The target was V-type ATP synthase subunit D from bacteria.

Target sequence: MTRTPTTRMGLLEVRGRADVASKGARLLRAKREVLAGELWKLTREVLAGRARLDEVLRGAVKALGLARALEGEEALASVALTAAREVPLQVSVRRVWGVPTPSVAAPALIRAADERGSSPTSWGLAGTEAARRHEEALEVLLRIASRELHLARLGEEIQATSRRINALEQLVLPALTAESGRIEAALEERDREDVVRLKRFRARRPRREASARRP

Starting minibinder sequence: MSEFDRLFDDEEENGSDGARLLLELMYAAGIRFSPEELRALVEIVSDIRPESFDEFFDVHRRR

A model of the two together, with the target as the first chain:
């Protein structure tokens, strides 16, 4: 905000700063274009993931309904309690466009038939299939979770980049252009004043010298 | 008298649809995670909302 002197050097300084700001805005626009492309790709992956999750959830609902019809609610509840287990997760932090973002490695959650206890008293095929489909749904949910968070973070970076572009183009560059114009106008006025002064000075000098030659 | 709490009481803030889905799937699948892992998961899944969400919960509630 310090006013630049109304000199030729001051004008060059303002023009230099405008050039840097203009190049910065162009660089940020190029960055935003790249980020927008990445956003588009990631959005497609997220939508495909959500579609897959919906498909698996509908399958799980259908399998549960069949299991209840064939095996009964009380028996399913008893089997579910005996099948519970703890599963370790790998939770890590990735940097997505410079932002630390939690990420989960998707574990293998779907159990093979012998991993459910292998008991003849385990409920029939319908109950086992319902459990398997819910395990699959959980696995899909965990797989898409970091993509969803990446999408959110990418959107935030695009918005931040857009704010920087707007500041440069709507505030910084117009201010520098106005300052440049102010300096140019001041320099032009000085030049006009000097030319007028010089013409008046020359006109008087030739006339005075001719007059001084009179005897 | 904070009417702000009523306006802030959107369902997504108290138990996001993603977190509810996670917990129901964990229960139905018989899978548990440590408290620290679960806390991280809840944050990560908070914005997920499948289109079949209401159908899923209607079936799991039964009544």
């Amino acid at each position: 905000m310090t006013r630049t002197p109304t000199t030729r050097m001051g004008l060059l300084e303002v023009r230099g700063r405008a050039d840097v700001a203009s190049k910065g805005a162009r660089l940020l626009r190029a960055k935003r274009e790249v980020l927008a492309g990445e956003l588009w790709k990631l959005t497609r992956e997220v939508l495909a993931g959500r579609a897959r999750l919906d498909e698996v959830l509908r399958g799980a609902v259908k399998a549960l309904g069949l299991a209840r019809a064939l095996e009964g609610e009380e028996a399913l509840a008893s089997v579910a309690l005996t099948a519970a287990r703890e599963v370790p997760l790998q939770v890590s932090v990735r940097r997505v466009w410079g932002v630390p973002t939690p990420s989960v490695a998707a574990p293998a959650l779907i159990r093979a038939a012998d991993e459910r206890g292998s008991s003849p008293t385990s409920w029939g095929l319908a109950g086992t299939e319902a459990a398997r489909r819910h395990e699959e749904a959980l696995e899909v949910l965990l797989r898409i979770a970091s993509r969803e968070l990446h999408l959110a973070r990418l959107g935030e970076e695009i918005q931040a980049t857009s704010r920087r572009i707007n500041a440069l183009e709507q505030l910084v560059l117009p201010a520098l252009t106005a300052e440049s114009g102010r300096i140019e106008a001041a320099l032009e006025e000085r030049d006009r004043e000097d030319v007028v002064r010089l013409k008046r000075f020359r006109a008087r000098r030739p006339r005075r010298e001719a007059s001084a030659r009179r005897p | 008298m904070s009417e702000f709490d009523r306006l802030f009481d959107d369902e997504e803030e108290n138990g996001s649809d993603g977190a509810r889905l996670l917990l129901e799937l964990m229960y139905a699948a018989g899978i548990r995670f440590s408290p620290e892992e679960l806390r991280a998961l809840v944050e990560i899944v908070s914005d997920i909302r499948p289109e079949s969400f209401d159908e899923f919960f209607d079936v799991h509630r039964r009544r």

All structures and outcomes here came from computational prediction, and none was measured in an experiment.

## Candidate 1: positions 22 and 56

For L22→Y with F56→M, the model expected binding to fall sharply from that of the starting design. L22, in the binder's second helix, had rested on target L141, while F56, in its fourth helix, had lain against target L57, V61 and H134. The candidate could not be placed reliably on the target, so its contacts were unknown. Either replacement may have spoiled a close hydrophobic fit. The starting design remained the incumbent.

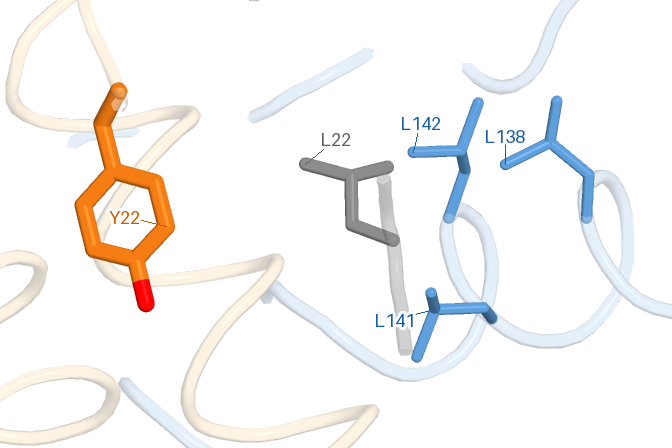
L22→Y is overlaid on the earlier pose near target L138, L141 and L142, with the old side chain gray, the new one orange and target residues blue. These views use one predicted model apiece and draw its polar contacts as dashes; the text follows the consensus of the predictions, so the two can differ.

## Candidate 2: positions 30 and 51

Against the incumbent, G30→D with E51→F was predicted to bind far more weakly. Both binder loop residues had made backbone hydrogen bonds, G30 to the backbone of target R85 and E51 to target D54. No dependable pose emerged, and the pair was dropped. Glycine permits backbone angles that strain other residues, so its loss may have distorted the loop, although the bulky phenylalanine could also have been responsible.

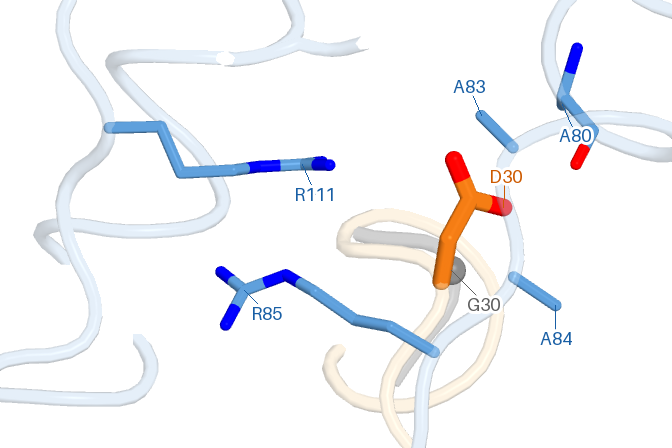
G30→D is shown with target A80, A83, A84, R85 and R111.

## Candidate 3: positions 47 and 52

According to the model, D47→S with S52→E greatly decreased binding. Binder loop residue D47 had only grazed target R50, but S52, in the fourth helix, had hydrogen-bonded to target D54 through both backbone and side chain and leaned on target R58. The new binding arrangement was uncertain. A long, negative glutamate beside that aspartate was a plausible cause, though it was not tested alone. The incumbent stood.

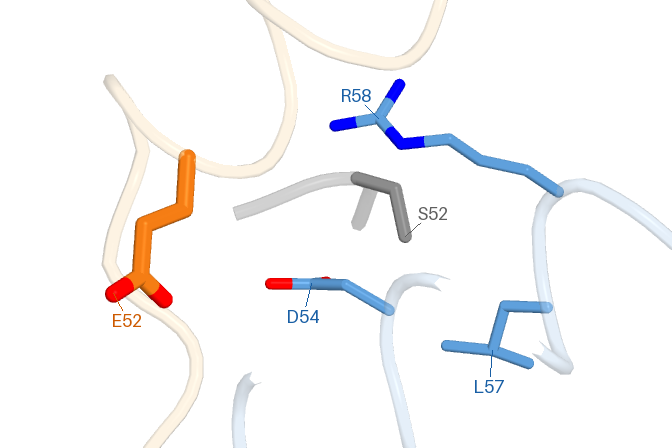
S52→E is overlaid on the earlier pose beside target D54, L57 and R58.

## Candidate 4: position 34

The predicted effect of S34→K on binding was favorable. The serine, in a binder loop, had made no steady contact, whereas the lysine just reached target E86. Attraction between opposite charges may have helped, but so faint a contact explained little. A close approach of like charges, binder R62 and target R68, also disappeared. This candidate became the incumbent.

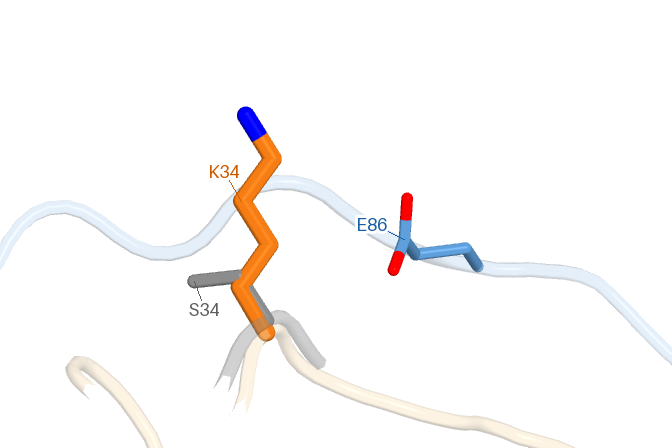
S34→K is shown with target E86.

## Candidate 5: positions 22, 32 and 56

The replacements L22→M, R32→M and F56→Y compromised predicted affinity and were not kept. Binder M22 still touched target L141, and loop residue M32 preserved the backbone hydrogen bonds to target R85 and V87. Binder Y56 retained the phenylalanine's packing and added a hydrogen bond to target H134.

However, binder H60 lost its own hydrogen bond and packing with that histidine, and binder L25 lost contact with target L57. The tyrosine hydroxyl may have competed for a partner already in use, a reason to check the neighbors of any new bond.

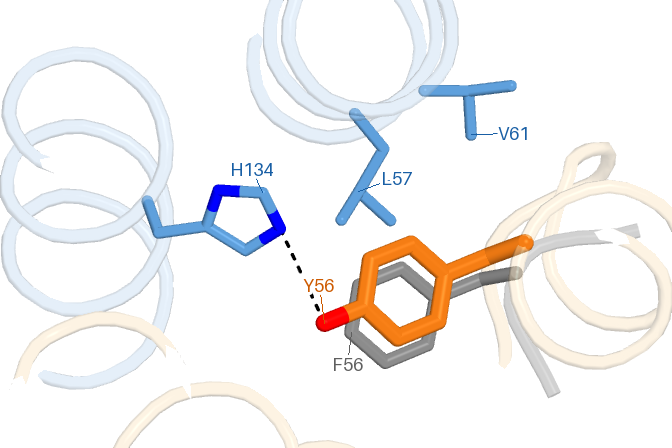
F56→Y is shown with target L57, V61 and H134.

## Candidate 6: positions 37 and 52

For E37→T with S52→A, the model expected binding to rise, and both were carried forward. In the binder's third helix, T37 stayed against target L89 but gave up the glutamate's hydrogen bond to its backbone. Binder A52 lost the serine's side-chain bond to target D54, kept the backbone bond, and now nestled against target D54 and L57 as well as R58. Polar groups must shed water to bond at an interface, so snug packing may have been worth more here. Neither replacement could be credited alone.

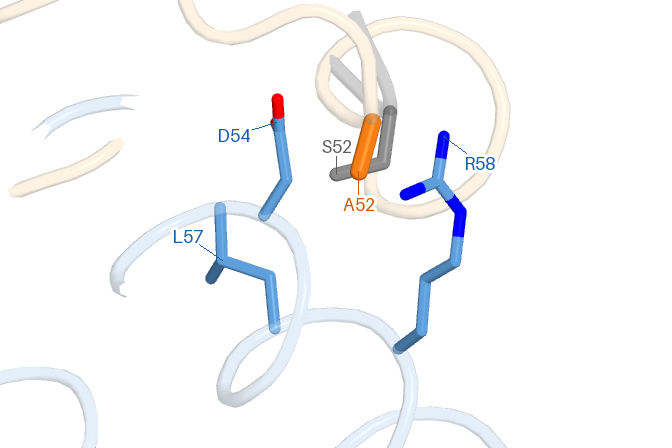
S52→A is shown with target D54, L57 and R58.

## Candidate 7: position 29

Compared with the incumbent, A29→E gave far weaker predicted binding and was discarded. The alanine, at the end of the binder's second helix, had sat against target H134 and E135. With glutamate there, the model found no trustworthy placement. The larger side chain probably crowded the site and brought a negative charge next to the target's glutamate.

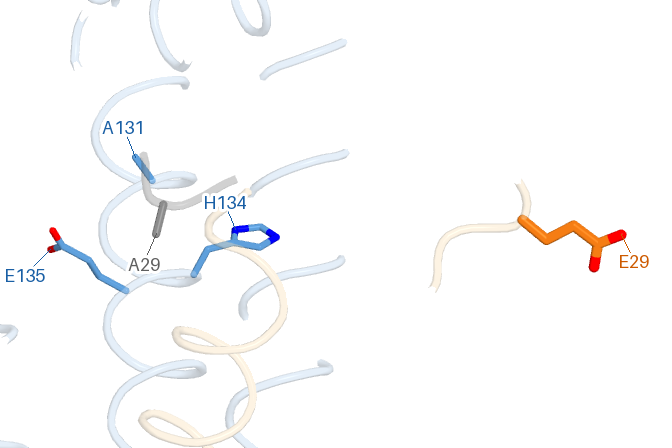
A29→E is overlaid on the earlier pose near target A131, H134 and E135.

## Candidate 8: positions 28 and 59

According to the model, A28→L with V59→W decreased binding, so the incumbent stayed. Position 28, in the binder's second helix, touched target H134 before and after. In the fourth helix, W59 kept the valine's contact with target L64 and its backbone hydrogen bond to target R68, but lost target V61. Binder H60 also stopped packing against target H134. The large indole may have shifted this helix.

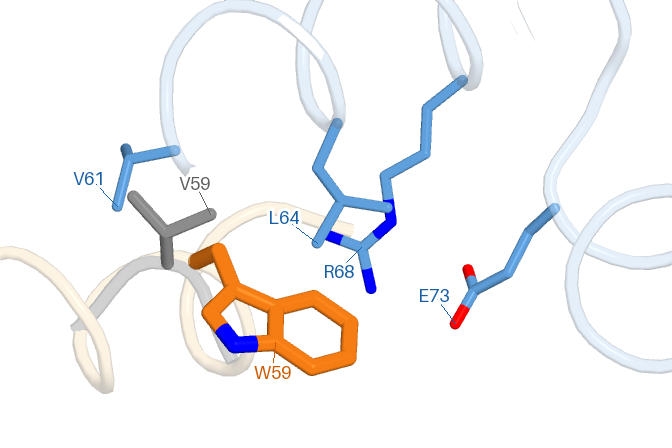
V59→W is shown with target V61, L64, R68 and E73.

## Candidate 9: position 45

The computed effect of V45→I on binding was strongly unfavorable, and valine was retained. In the binder's third helix, valine had contacted target L141, whereas isoleucine met target A145 instead. Farther along, binder A52 lost target L57, while binder E51 and E55 gained packing against target D54 and V61, respectively. One extra carbon apparently altered how the binder sat, suggesting little spare room even for a conservative replacement.

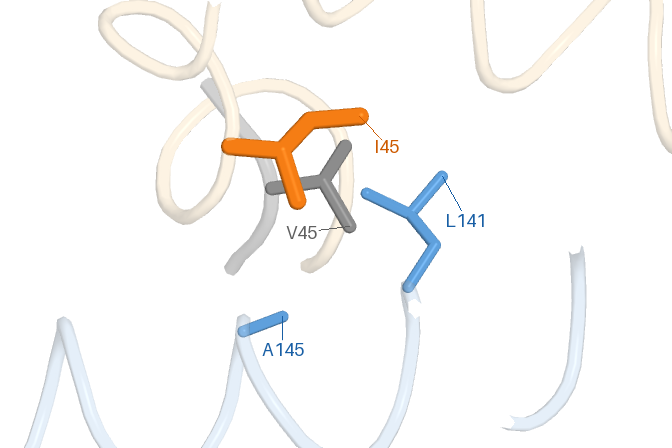
V45→I is shown with target L141 and A145.

## Candidate 10: positions 8 and 50

The replacements F8→L and P50→A boosted predicted affinity, and both entered the incumbent. Position 8, in the binder's first helix, had no steady target contact in either form. In the loop, A50 kept the proline's contact with target L53 but lost target L57. Elsewhere, binder L21 reached target L53, binder F53 reached target L57, and the backbone of binder D47 hydrogen-bonded to target R50. Removing proline's rigid ring may have let the loop settle, or L8 may have acted through the binder's own fold.

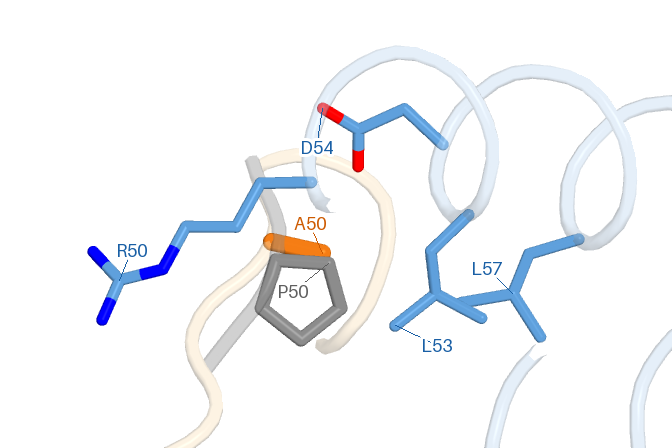
P50→A is shown with target R50, L53, D54 and L57.

## Candidate 11: positions 24, 28 and 40

For E24→N, A28→V and A40→E together, the model expected binding to rise, and all three were kept. In the binder's second helix, N24 brushed target H134, where the glutamate had made no steady contact, and V28 continued to rest on that histidine. In the third helix, E40 lay against target V91 as the alanine had.

Binder Y27 gained contact with target A80, and binder A29 regained a backbone hydrogen bond to target R111, while the contacts gained in candidate 10 vanished. This exchange did not clearly explain the improvement.

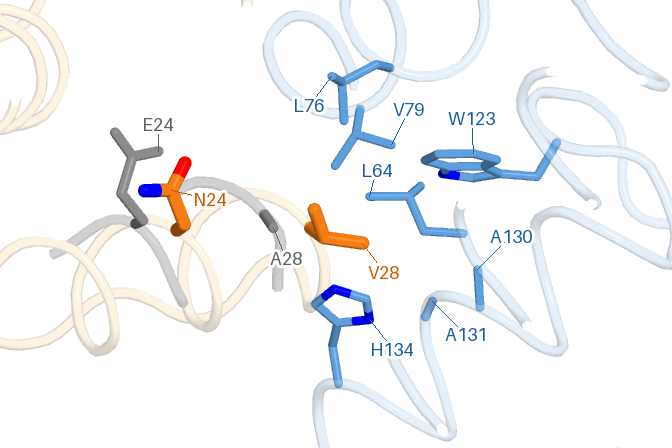
A28→V and E24→N are shown with target L64, L76, V79, W123, A130, A131 and H134.

## Candidate 12: positions 32, 49 and 50

Against the incumbent, the loop replacements R32→Y, R49→Y and A50→E gave far weaker modelled binding and were rejected. Binder Y32 kept the contact with target A84 and the backbone bonds to target R85 and V87. Binder Y49 traded a like-charge contact with target R50 for packing against target L141 and a hydrogen bond to target E148. But binder E50 lost target L53, binder I44 left target P102 and A145, and binder Y27 left target A80. The lost nonpolar packing probably outweighed the gains.

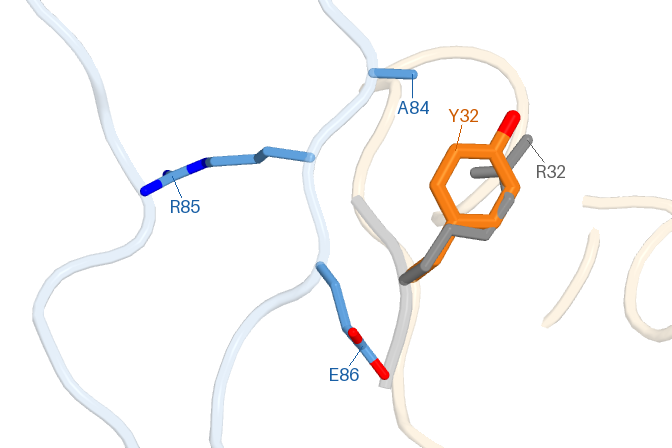
R32→Y is shown with target A84, R85 and E86.

## Candidate 13: positions 25 and 33

According to the model, L25→Q with F33→M greatly decreased binding, and neither was kept. L25, in the binder's second helix, had been surrounded by target L57, H134, A137, L138 and L141, while binder loop residue F33 had covered target V87 and L89. No reliable complex was predicted. A polar amide in that largely hydrophobic pocket was a likely liability, though losing the aromatic ring may also have mattered.

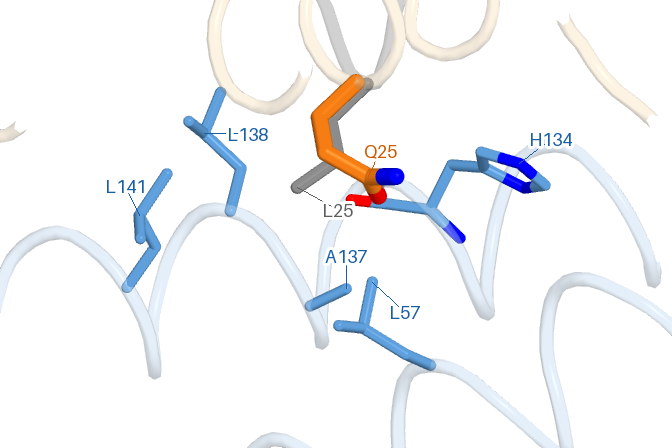
L25→Q is shown with target L57, H134, A137, L138 and L141.

## Candidate 14: positions 49 and 51

The predicted effect of R49→F with E51→P on binding was roughly neutral, so the incumbent was retained. These binder loop residues had each sat near a like charge, target R50 and D54 respectively. F49 only skimmed the arginine, and P51 lay against the aspartate without the former backbone hydrogen bond, as proline has no amide hydrogen. Binder F53 took over from A52 against target L57. Reduced repulsion may have balanced the lost interactions.

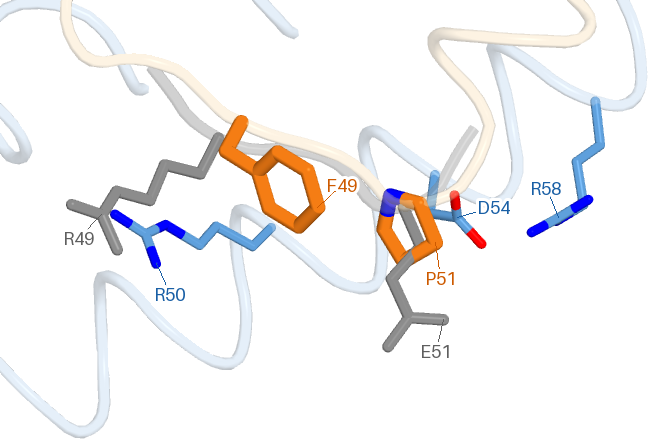
E51→P and R49→F are shown with target R50, D54 and R58.

## Candidate 15: positions 40, 41 and 59

The replacements E40→R, L41→E and V59→A severely compromised predicted affinity and were dropped. In the binder's third helix, E40 had touched target V91, and L41 had fitted among target L89, V104 and L142. Binder V59 had covered target V61 and L64. The model could not settle on a pose. Burying a charge in the leucine's hydrophobic site seemed the likeliest cause, but the replacements were not separated.

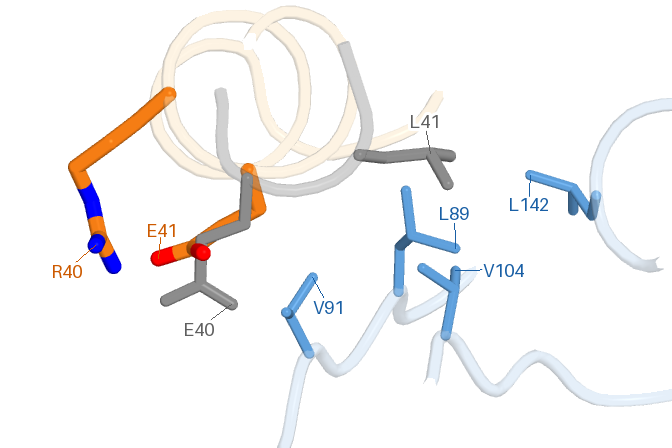
L41→E and E40→R are shown with target L89, V91, V104 and L142.

## What the predictions favored

Candidate 11 was the best design overall, with a confidently modelled interface and far better predicted binding than the start. It carried F8→L, E24→N, A28→V, S34→K, E37→T, A40→E, P50→A and S52→A.

Final sequence: MSEFDRLLDDEEENGSDGARLLLNLMYVAGIRFKPETLRELVEIVSDIRAEAFDEFFDVHRRR

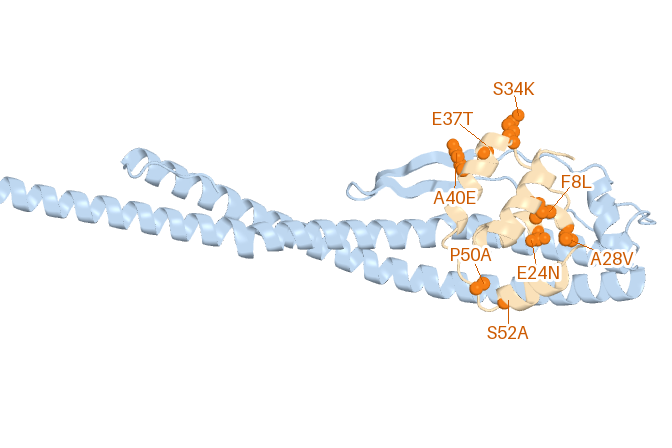
The final complex is shown with the target pale blue, the binder pale orange and side chains that differ from the start as orange spheres.

The predictions favored a closely fitted hydrophobic face. Binder L21, L22, L25, M26, V45 and I48 covered the target's helical surface around L57, L138 and L141. Binder I31, F33, L41 and I44 met the patch formed by target V87, L89, P102 and V104, while binder F56 and V59 lay over target V61.

Polar contacts framed this packing. The backbone of binder G30 and R32 paired with the target loop at R85 and V87, binder E55 formed a salt bridge with target R58, and binder H60 hydrogen-bonded to target H134.

Single replacements in the binder favored alanine over glutamate at 29, lysine over serine at 34 and valine over isoleucine at 45. Grouped replacements suggested, less firmly, small side chains at 50 and 52 and nonpolar ones at 25 and 41. The predictions argued against adding acidic side chains beside target D54 or E135, enlarging residues that already fitted, and gaining a hydrogen bond at the expense of existing packing.